# A three-helix minibinder against the NUDIX protein YjhB

## The starting complex

The target was the ADP-ribose pyrophosphatase YjhB from Intrasporangiaceae, a member of the NUDIX family; the sequence used may be one domain of a longer protein. Every gain, loss or absence of change described here was computed, as were the structures, and none was measured.

Target sequence: MPTPADDADTADTDVGVEVVHRRAVRVVLLDERDHVLMIHGCDPRNPERTYWYSLGGGVEEGEDTREAAVREVWEETGLRLAPEELVGPLREDVVVFPFDGRQIHQEQVFFGARTTRFEAAPAAFEELEELSTITIDWLPGRALGQVAETVFPEFLAELVEDLVAREAATSAPTSQNWL

Starting design, a 74-residue minibinder: DDDDDEDRLWAYFLLFMREARELKHDGDPAIRALVRDRSRAYVRAAREGDLDVEALKAAFRAFFAELRERRRRR

Structure prediction before any mutation:
Amino acid sequence: MPTPADDADTADTDVGVEVVHRRAVRVVLLDERDHVLMIHGCDPRNPERTYWYSLGGGVEEGEDTREAAVREVWEETGLRLAPEELVGPLREDVVVFPFDGRQIHQEQVFFGARTTRFEAAPAAFEELEELSTITIDWLPGRALGQVAETVFPEFLAELVEDLVAREAATSAPTSQNWL
Amino acid sequence: DDDDDEDRLWAYFLLFMREARELKHDGDPAIRALVRDRSRAYVRAAREGDLDVEALKAAFRAFFAELRERRRRR
């Protein structure tokens, strides 16, 4: 009958940290000039505090990571990619954060993709996302270290370099592989 | 002191945004509802503040559009 909250007279009662494993995806989307498409956001309670962050979000039940990446790019930008247009994974890491008395262990997978420059517009934001978004816009990949605002992930420049390097290795005419 | 409080509030904002981005489509409807309720509370608090968020966002759009034009090189 009592829930853990009813045991909350016992807030010190160690319910035990329930660990929940989840997956998220991120996409480093480059245009033809190696500019990366980013979401420019602010804290709506302190809007002078601004930041840039990569495309992506949680993997839904029944999705694999490439399906989730394609879906998130569409939701956030309106661009439709095919799963085979994704390059990678470029990187995998784990982020741990609390939610509702649980500890979320979120595996994150980073993909790359190439497109022709376009004007992005979100197809499916909820209210907090809409209020906190200044714009969705392109940052020059080679200038990421010179952006004064916070950029997530901190290693984004490395991912851009990795993606560009992978493309050069497959596109450059080397001996018998290409020409 | 006040800078530390702002950094702490910033960290909480980032957690709320992570929840909204990562969990809004969770398979558990109770989690989806909780995320929605927390997001709505944050939005309400922001709109009750003194800052004109939309005007500031418009200024940022104009500034960064100009900066981007100067950096395009074509």

The binder was modelled as three helices, with helix 1 supplying the largest share of the contacts. Near its beginning, binder Trp10 and Phe13 lay against a target surface that included Asp43, Arg49 and Tyr51. Further along, binder Arg21 formed a salt bridge with target Glu76, and binder Glu22 formed one with target Arg26. Helix 2 rested partly on target Leu128, where binder Arg47 also paired with target Glu127. Helix 3 added contacts around target Pro47 and Ile134. The target site was therefore mixed: greasy and aromatic patches, with acidic and basic side chains between them.

## The end of helix 3 and the middle of helix 1

The first candidate carried p.Arg71Tyr, which was predicted to make binding much weaker. Binder Arg71, near the end of helix 3, had no steady contact with the target, and the variant could not be placed reliably. The contacts therefore don't explain the drop. The starting design remained the current lead.

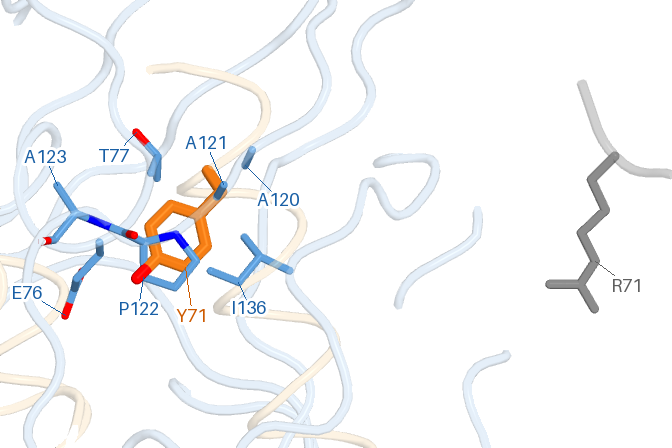
Close-up of p.Arg71Tyr laid onto the earlier design's pose, near target Glu76, Thr77, Ala120 and Ile136, with the old side chain gray, the new one orange and the target's residues blue. Throughout, dashed lines are the polar contacts of just the one model drawn; the text follows the consensus of the predictions, so the two can differ.

With p.Phe13Trp + p.Glu22Asp + p.Lys57Glu in place, the binder plausibly bound the target better, by the predictions. Trp13 still packed against target Cys42, Asp43, Pro44 and Ser132, added Leu128, and exchanged packing on Tyr51 for a hydrogen bond to it. Asp22 kept the salt bridge with target Arg26 and gained a hydrogen bond to Gln106, but gave up contacts with Gly57 and the backbone of Gly58. Glu57 lost all of Lys57's contacts, including those with Cys42 and Ile134. The pose also shifted, so the gain can't be assigned to any one replacement. All three were carried forward.

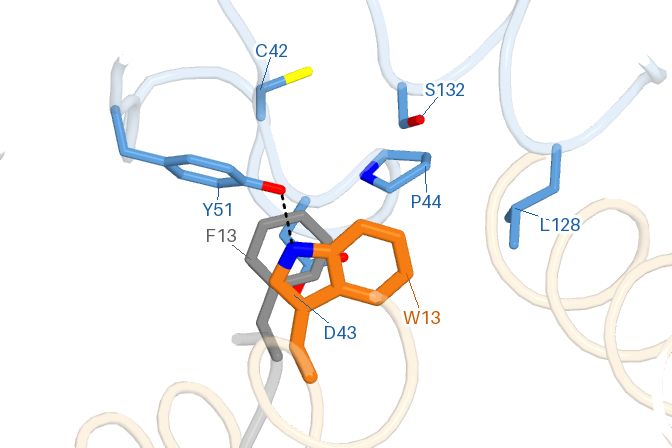
Close-up of p.Phe13Trp with target Cys42, Asp43, Pro44, Tyr51, Leu128 and Ser132.

## The loop after helix 1, and helix 1 itself

It would seem that p.His25Phe left predicted affinity for the target lower. Binder His25, in the loop after helix 1, had packed on target Glu60 and Arg71 and hydrogen-bonded to Glu60, Arg71 and Glu75. Phenylalanine's side chain can't form such hydrogen bonds, which probably hurt in so polar a spot, though the variant's own pose was too uncertain to read. His25 stayed.

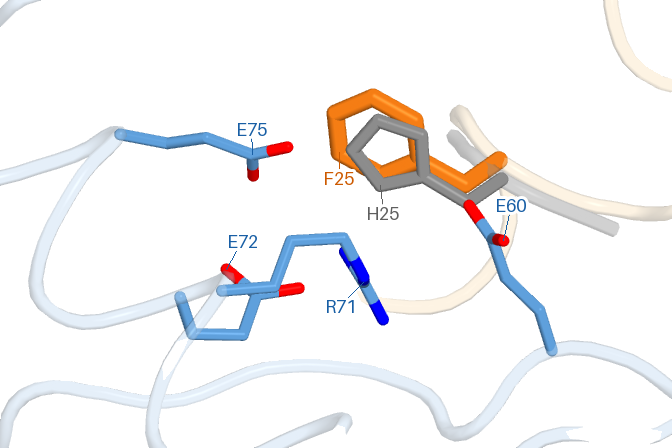
Close-up of p.His25Phe with target Glu60, Arg71, Glu72 and Glu75.

The next candidate, p.Asp22Pro, was expected to weaken the complex with the target severely. Asp22 had held a salt bridge with target Arg26 and a hydrogen bond to Gln106. Proline carries no charge and tends to disrupt helices, so either property may have contributed. No dependable placement emerged, and Asp22 was kept.

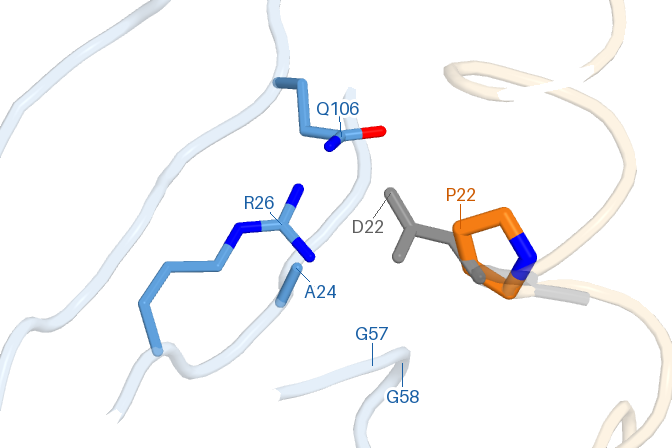
Close-up of p.Asp22Pro laid onto the earlier design's pose, near target Ala24, Arg26, Gly57, Gly58 and Gln106.

Under the p.Tyr12Val replacement, interaction with the target was predicted to be strongly disfavoured. Binder Tyr12, in helix 1, had made no steady contact with the target, and the valine variant gave no trustworthy pose. Nothing at the interface accounts for the size of the loss. The current lead was unchanged.

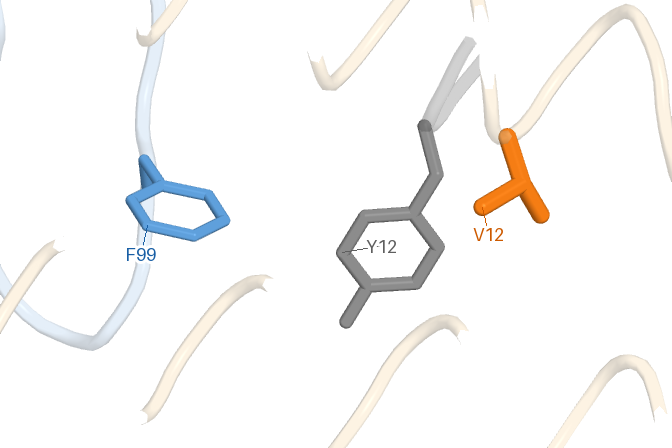
Close-up of p.Tyr12Val laid onto the earlier design's pose, with target Phe99.

## Helix 2 and the beginning of helix 1

The candidate with p.Ser39Arg was predicted to make binding much weaker. Binder Ser39, in helix 2, had packed on target Leu128. Arginine is far larger and positively charged, so it may have suited this small, greasy contact poorly, but its position couldn't be modelled with confidence. Serine was retained.

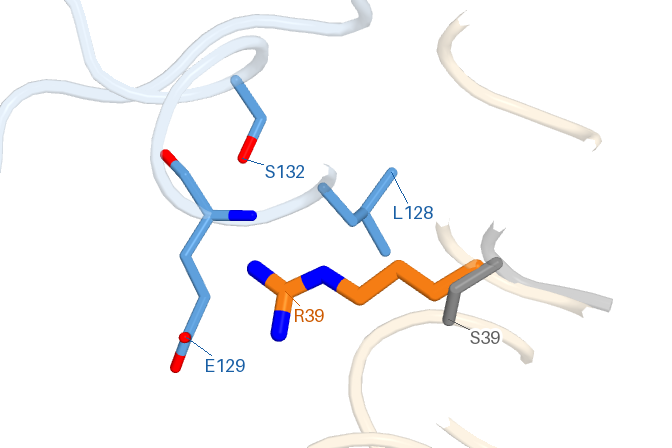
Close-up of p.Ser39Arg laid onto the earlier design's pose, near target Leu128, Glu129 and Ser132.

With p.Trp10Gln in place, the binder plausibly bound the target about equally well, according to the predictions. Trp10 had packed on target Arg49 and Tyr51; Gln10 kept only Arg49, and the pose shifted. Losing the aromatic contact with Tyr51 apparently cost little overall. The replacement was not carried forward.

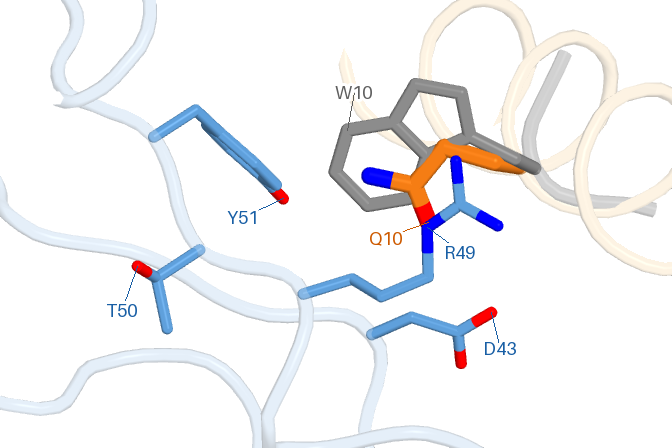
Close-up of p.Trp10Gln with target Asp43, Arg49, Thr50 and Tyr51.

## The contacts with Arg26 and Glu60

It would seem that p.Asp22Ser left predicted affinity for the target much lower. This was the same binder position where proline had been tried. Serine is polar and small but uncharged, so it can't replace the salt bridge with target Arg26, a likely shared weakness of the two replacements. The serine variant had no reliable pose either, and Asp22 remained.

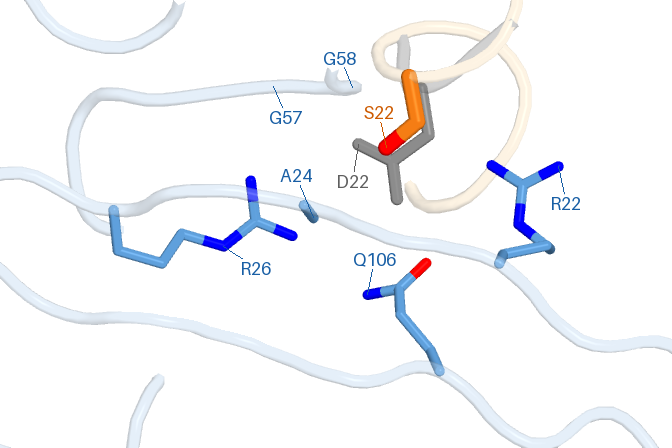
Close-up of p.Asp22Ser with target Arg22, Ala24, Arg26, Gly57, Gly58 and Gln106.

A return to the loop gave p.His25Lys, which was expected to weaken the complex with the target greatly. His25 still made its hydrogen bonds to target Glu60, Arg71 and Glu75 in the current lead. Lysine would bring a full positive charge close to target Arg71, which may be unfavorable despite the neighboring glutamates. The pose was again unclear, and His25 was kept.

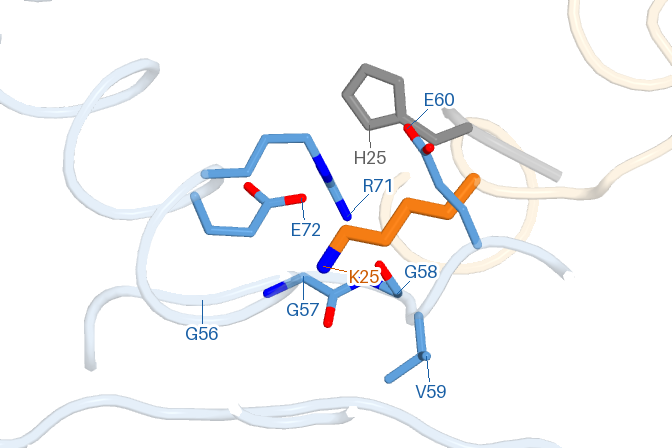
Close-up of p.His25Lys laid onto the earlier design's pose, near target Gly58, Val59, Glu60, Arg71 and Glu72.

## The surfaces around Arg26 and Arg22

Under the p.Arg18Phe replacement, interaction with the target was predicted to be favoured. Binder Arg18, in helix 1, had packed on target Phe97 while sitting near Arg26, a residue of the same charge. Phe18 instead packed on Pro2, Tyr53 and Phe152. The pose shifted, and the neighboring binder Met17 gained contacts with Tyr51 and Tyr53. Removing a like-charge clash and adding an aromatic side chain to a greasy patch probably both helped. Phe18 joined the current lead.

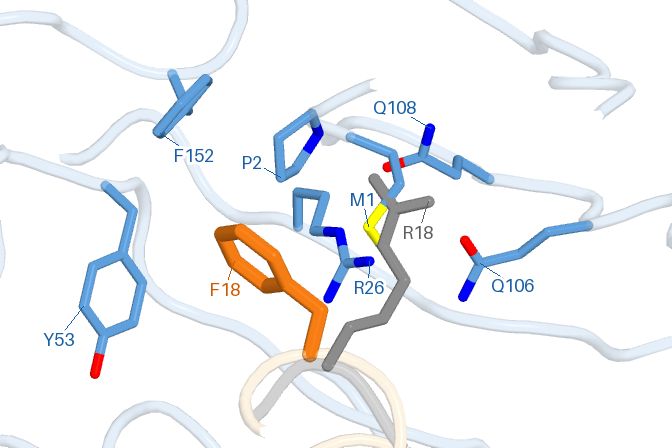
Close-up of p.Arg18Phe with target Pro2, Arg26, Tyr53, Gln106 and Phe152.

When p.Arg71Tyr was tried again, now on the improved lead, it was predicted to make binding stronger. Here binder Arg71 did touch the target, packing on Val20 but lying near the like-charged Arg22. Tyr71 kept the Val20 contact and hydrogen-bonded to Arg22, so relief of charge repulsion is a plausible reason. The same replacement had failed on the starting design, where Arg71 lacked these contacts; its value depended on the surrounding design. Tyr71 was carried forward.

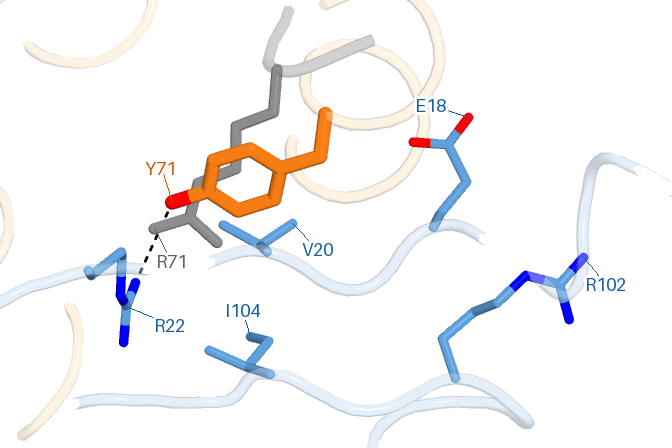
Close-up of p.Arg71Tyr with target Glu18, Val20, Arg22, Arg102 and Ile104.

## Helix 1 and helix 2 together

With p.Phe18Tyr + p.Arg47Glu in place, the binder plausibly bound the target far worse, by the predictions. Tyr18 left target Tyr53 and Phe152 for Met1, Pro2 and Phe97, and hydrogen-bonded to Gln106. In helix 2, Glu47 lost Arg47's salt bridge with target Glu127, as expected when two acids face each other. Binder Met17 also lost Tyr51 and Tyr53. The two replacements can't be separated, and neither was kept.

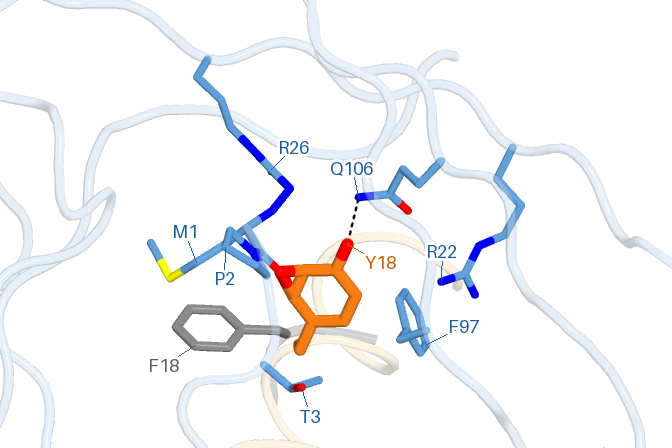
Close-up of p.Phe18Tyr with target Met1, Pro2, Arg22, Phe97 and Gln106.

It would seem that p.Asp7Glu left predicted affinity for the target about where it was. Near the start of helix 1, both side chains formed a salt bridge with target Arg49. Aspartate and glutamate carry the same charge, which fits the neutral result. Small additional contacts from binder Arg68 and Tyr71 brought no clear benefit. Asp7 stayed.

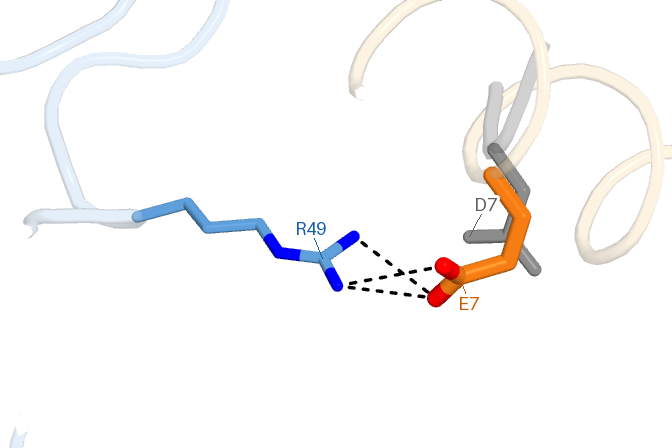
Close-up of p.Asp7Glu with target Arg49.

## Helix 2, the end of helix 3, and helix 1

The pair p.Ala46Gly + p.Tyr71Lys was expected to weaken the complex with the target severely. Gly46, in helix 2, exchanged Ala46's packing on target Pro44 for a marginal contact with Arg45. Lys71 lost both the Val20 packing and the hydrogen bond to Arg22; its positive charge would be a poor match for that arginine. Binder Arg47 also lost its salt bridge with target Glu127. The share of each replacement is unknown, and the current lead kept Ala46 and Tyr71.

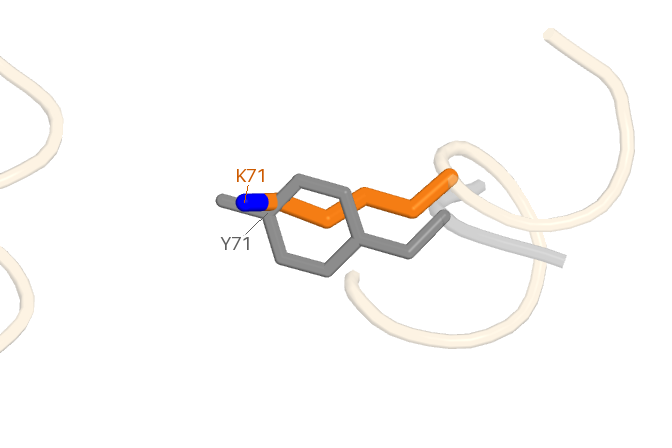
Close-up of p.Tyr71Lys with the old binder laid onto the new pose, where no target residue is close enough to be drawn.

Under p.Phe16Met + p.Phe18Val, interaction with the target was predicted to be strongly disfavoured. Met16 still packed on target Leu128, as Phe16 had. Val18 lost Tyr53 and Phe152 and touched Met1 and Phe97 instead; being smaller and not aromatic, it may have filled the patch less well. Tyr18 had lost the same two contacts, but both variants came with a partner, so the link remains an inference. Both phenylalanines were retained.

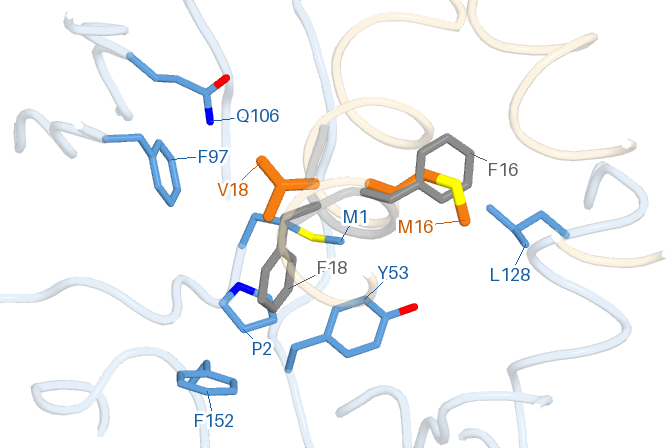
Close-up of p.Phe16Met and p.Phe18Val with target Met1, Tyr53, Phe97, Leu128 and Phe152.

## The loop and the first turns of helix 1

The candidate with p.Gly27His was predicted to make binding no different. Binder Gly27, in the loop after helix 1, had only grazed target Glu61, while His27 packed on it. Binder Lys24 meanwhile lost contacts with Ala124 and Glu126, which may have offset the gain. Glycine was kept.

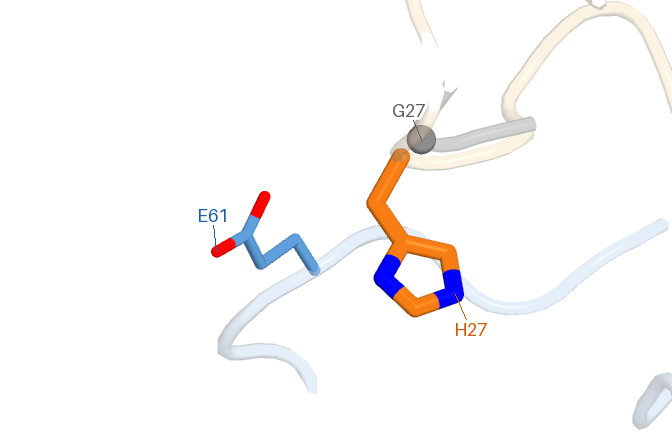
Close-up of p.Gly27His with target Glu61.

With p.Trp10Phe + p.Ala59Phe in place, the binder plausibly bound the target better, by the predictions. Phe10 packed on the same target residues as Trp10: Asp43, Arg49 and Tyr51. Phe59, in helix 3, made no steady contact with the target, as was true of Ala59. Elsewhere, binder Leu9 gained packing on Arg45, and Trp13 gained a hydrogen bond to the backbone of Cys42 while losing its packing there. The contacts don't show which replacement mattered. Both were carried forward.

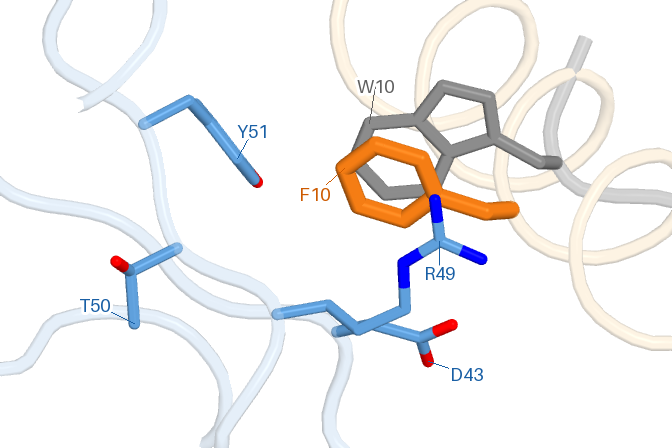
Close-up of p.Trp10Phe with target Asp43, Arg49, Thr50 and Tyr51.

## The finished complex

This last lead was the overall best, predicted to be far better than the starting design. It combined p.Trp10Phe + p.Phe13Trp + p.Arg18Phe + p.Glu22Asp + p.Lys57Glu + p.Ala59Phe + p.Arg71Tyr, and its interface was modelled with confidence.

Final design: DDDDDEDRLFAYWLLFMFEARDLKHDGDPAIRALVRDRSRAYVRAAREGDLDVEALEAFFRAFFAELRERYRRR

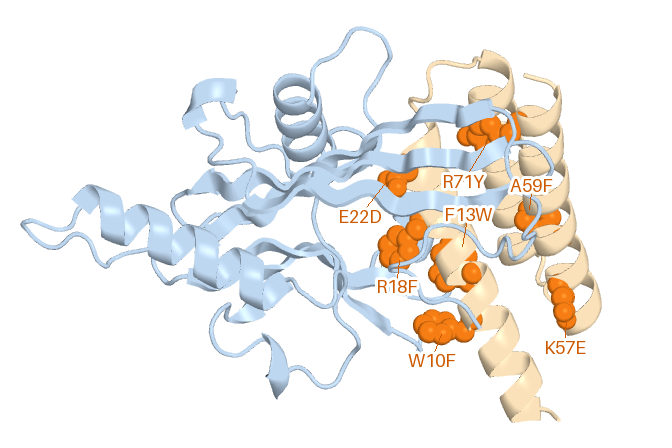
The whole final complex, with the target pale blue, the binder pale orange and the side chains that differ from the start shown as orange spheres.

## What this target wants from a binder

The predictions favor a helix 1 that alternates greasy and charged contacts. At binder position 18, phenylalanine was better than arginine when changed alone, and it reached target Tyr53 and Phe152. Tyrosine and valine both lost those contacts in much weaker candidates, though each had a partner. Position 13 accommodated tryptophan beside target Pro44 and Leu128, but its own contribution was never isolated. Position 10 was more forgiving: glutamine was neutral, and phenylalanine appeared in a better candidate alongside a second replacement.

Charge matters most clearly at position 22. The predictions favor an acid facing target Arg26, since proline and serine each did much worse alone. An acid also suits position 7 opposite target Arg49, where aspartate and glutamate were equivalent. Arg47 pairs sensibly with target Glu127, although its reversal was tested only with another replacement.

Histidine is favored at position 25, among target Glu60, Arg71 and Glu75; neither a greasy ring nor a lysine replaced it well. Position 39 favors small serine over bulky, charged arginine. Position 12 favors tyrosine over valine for reasons the contacts don't reveal, while position 27 tolerated both glycine and histidine.

At position 71, tyrosine suited target Val20 and Arg22 only once the rest of the design had changed. Lysine there accompanied a large loss, but not alone. The things to avoid are therefore uncharged side chains opposite Arg26, extra positive charge near the target's arginines, and the assumption that a replacement which fails in one design will fail in every later one.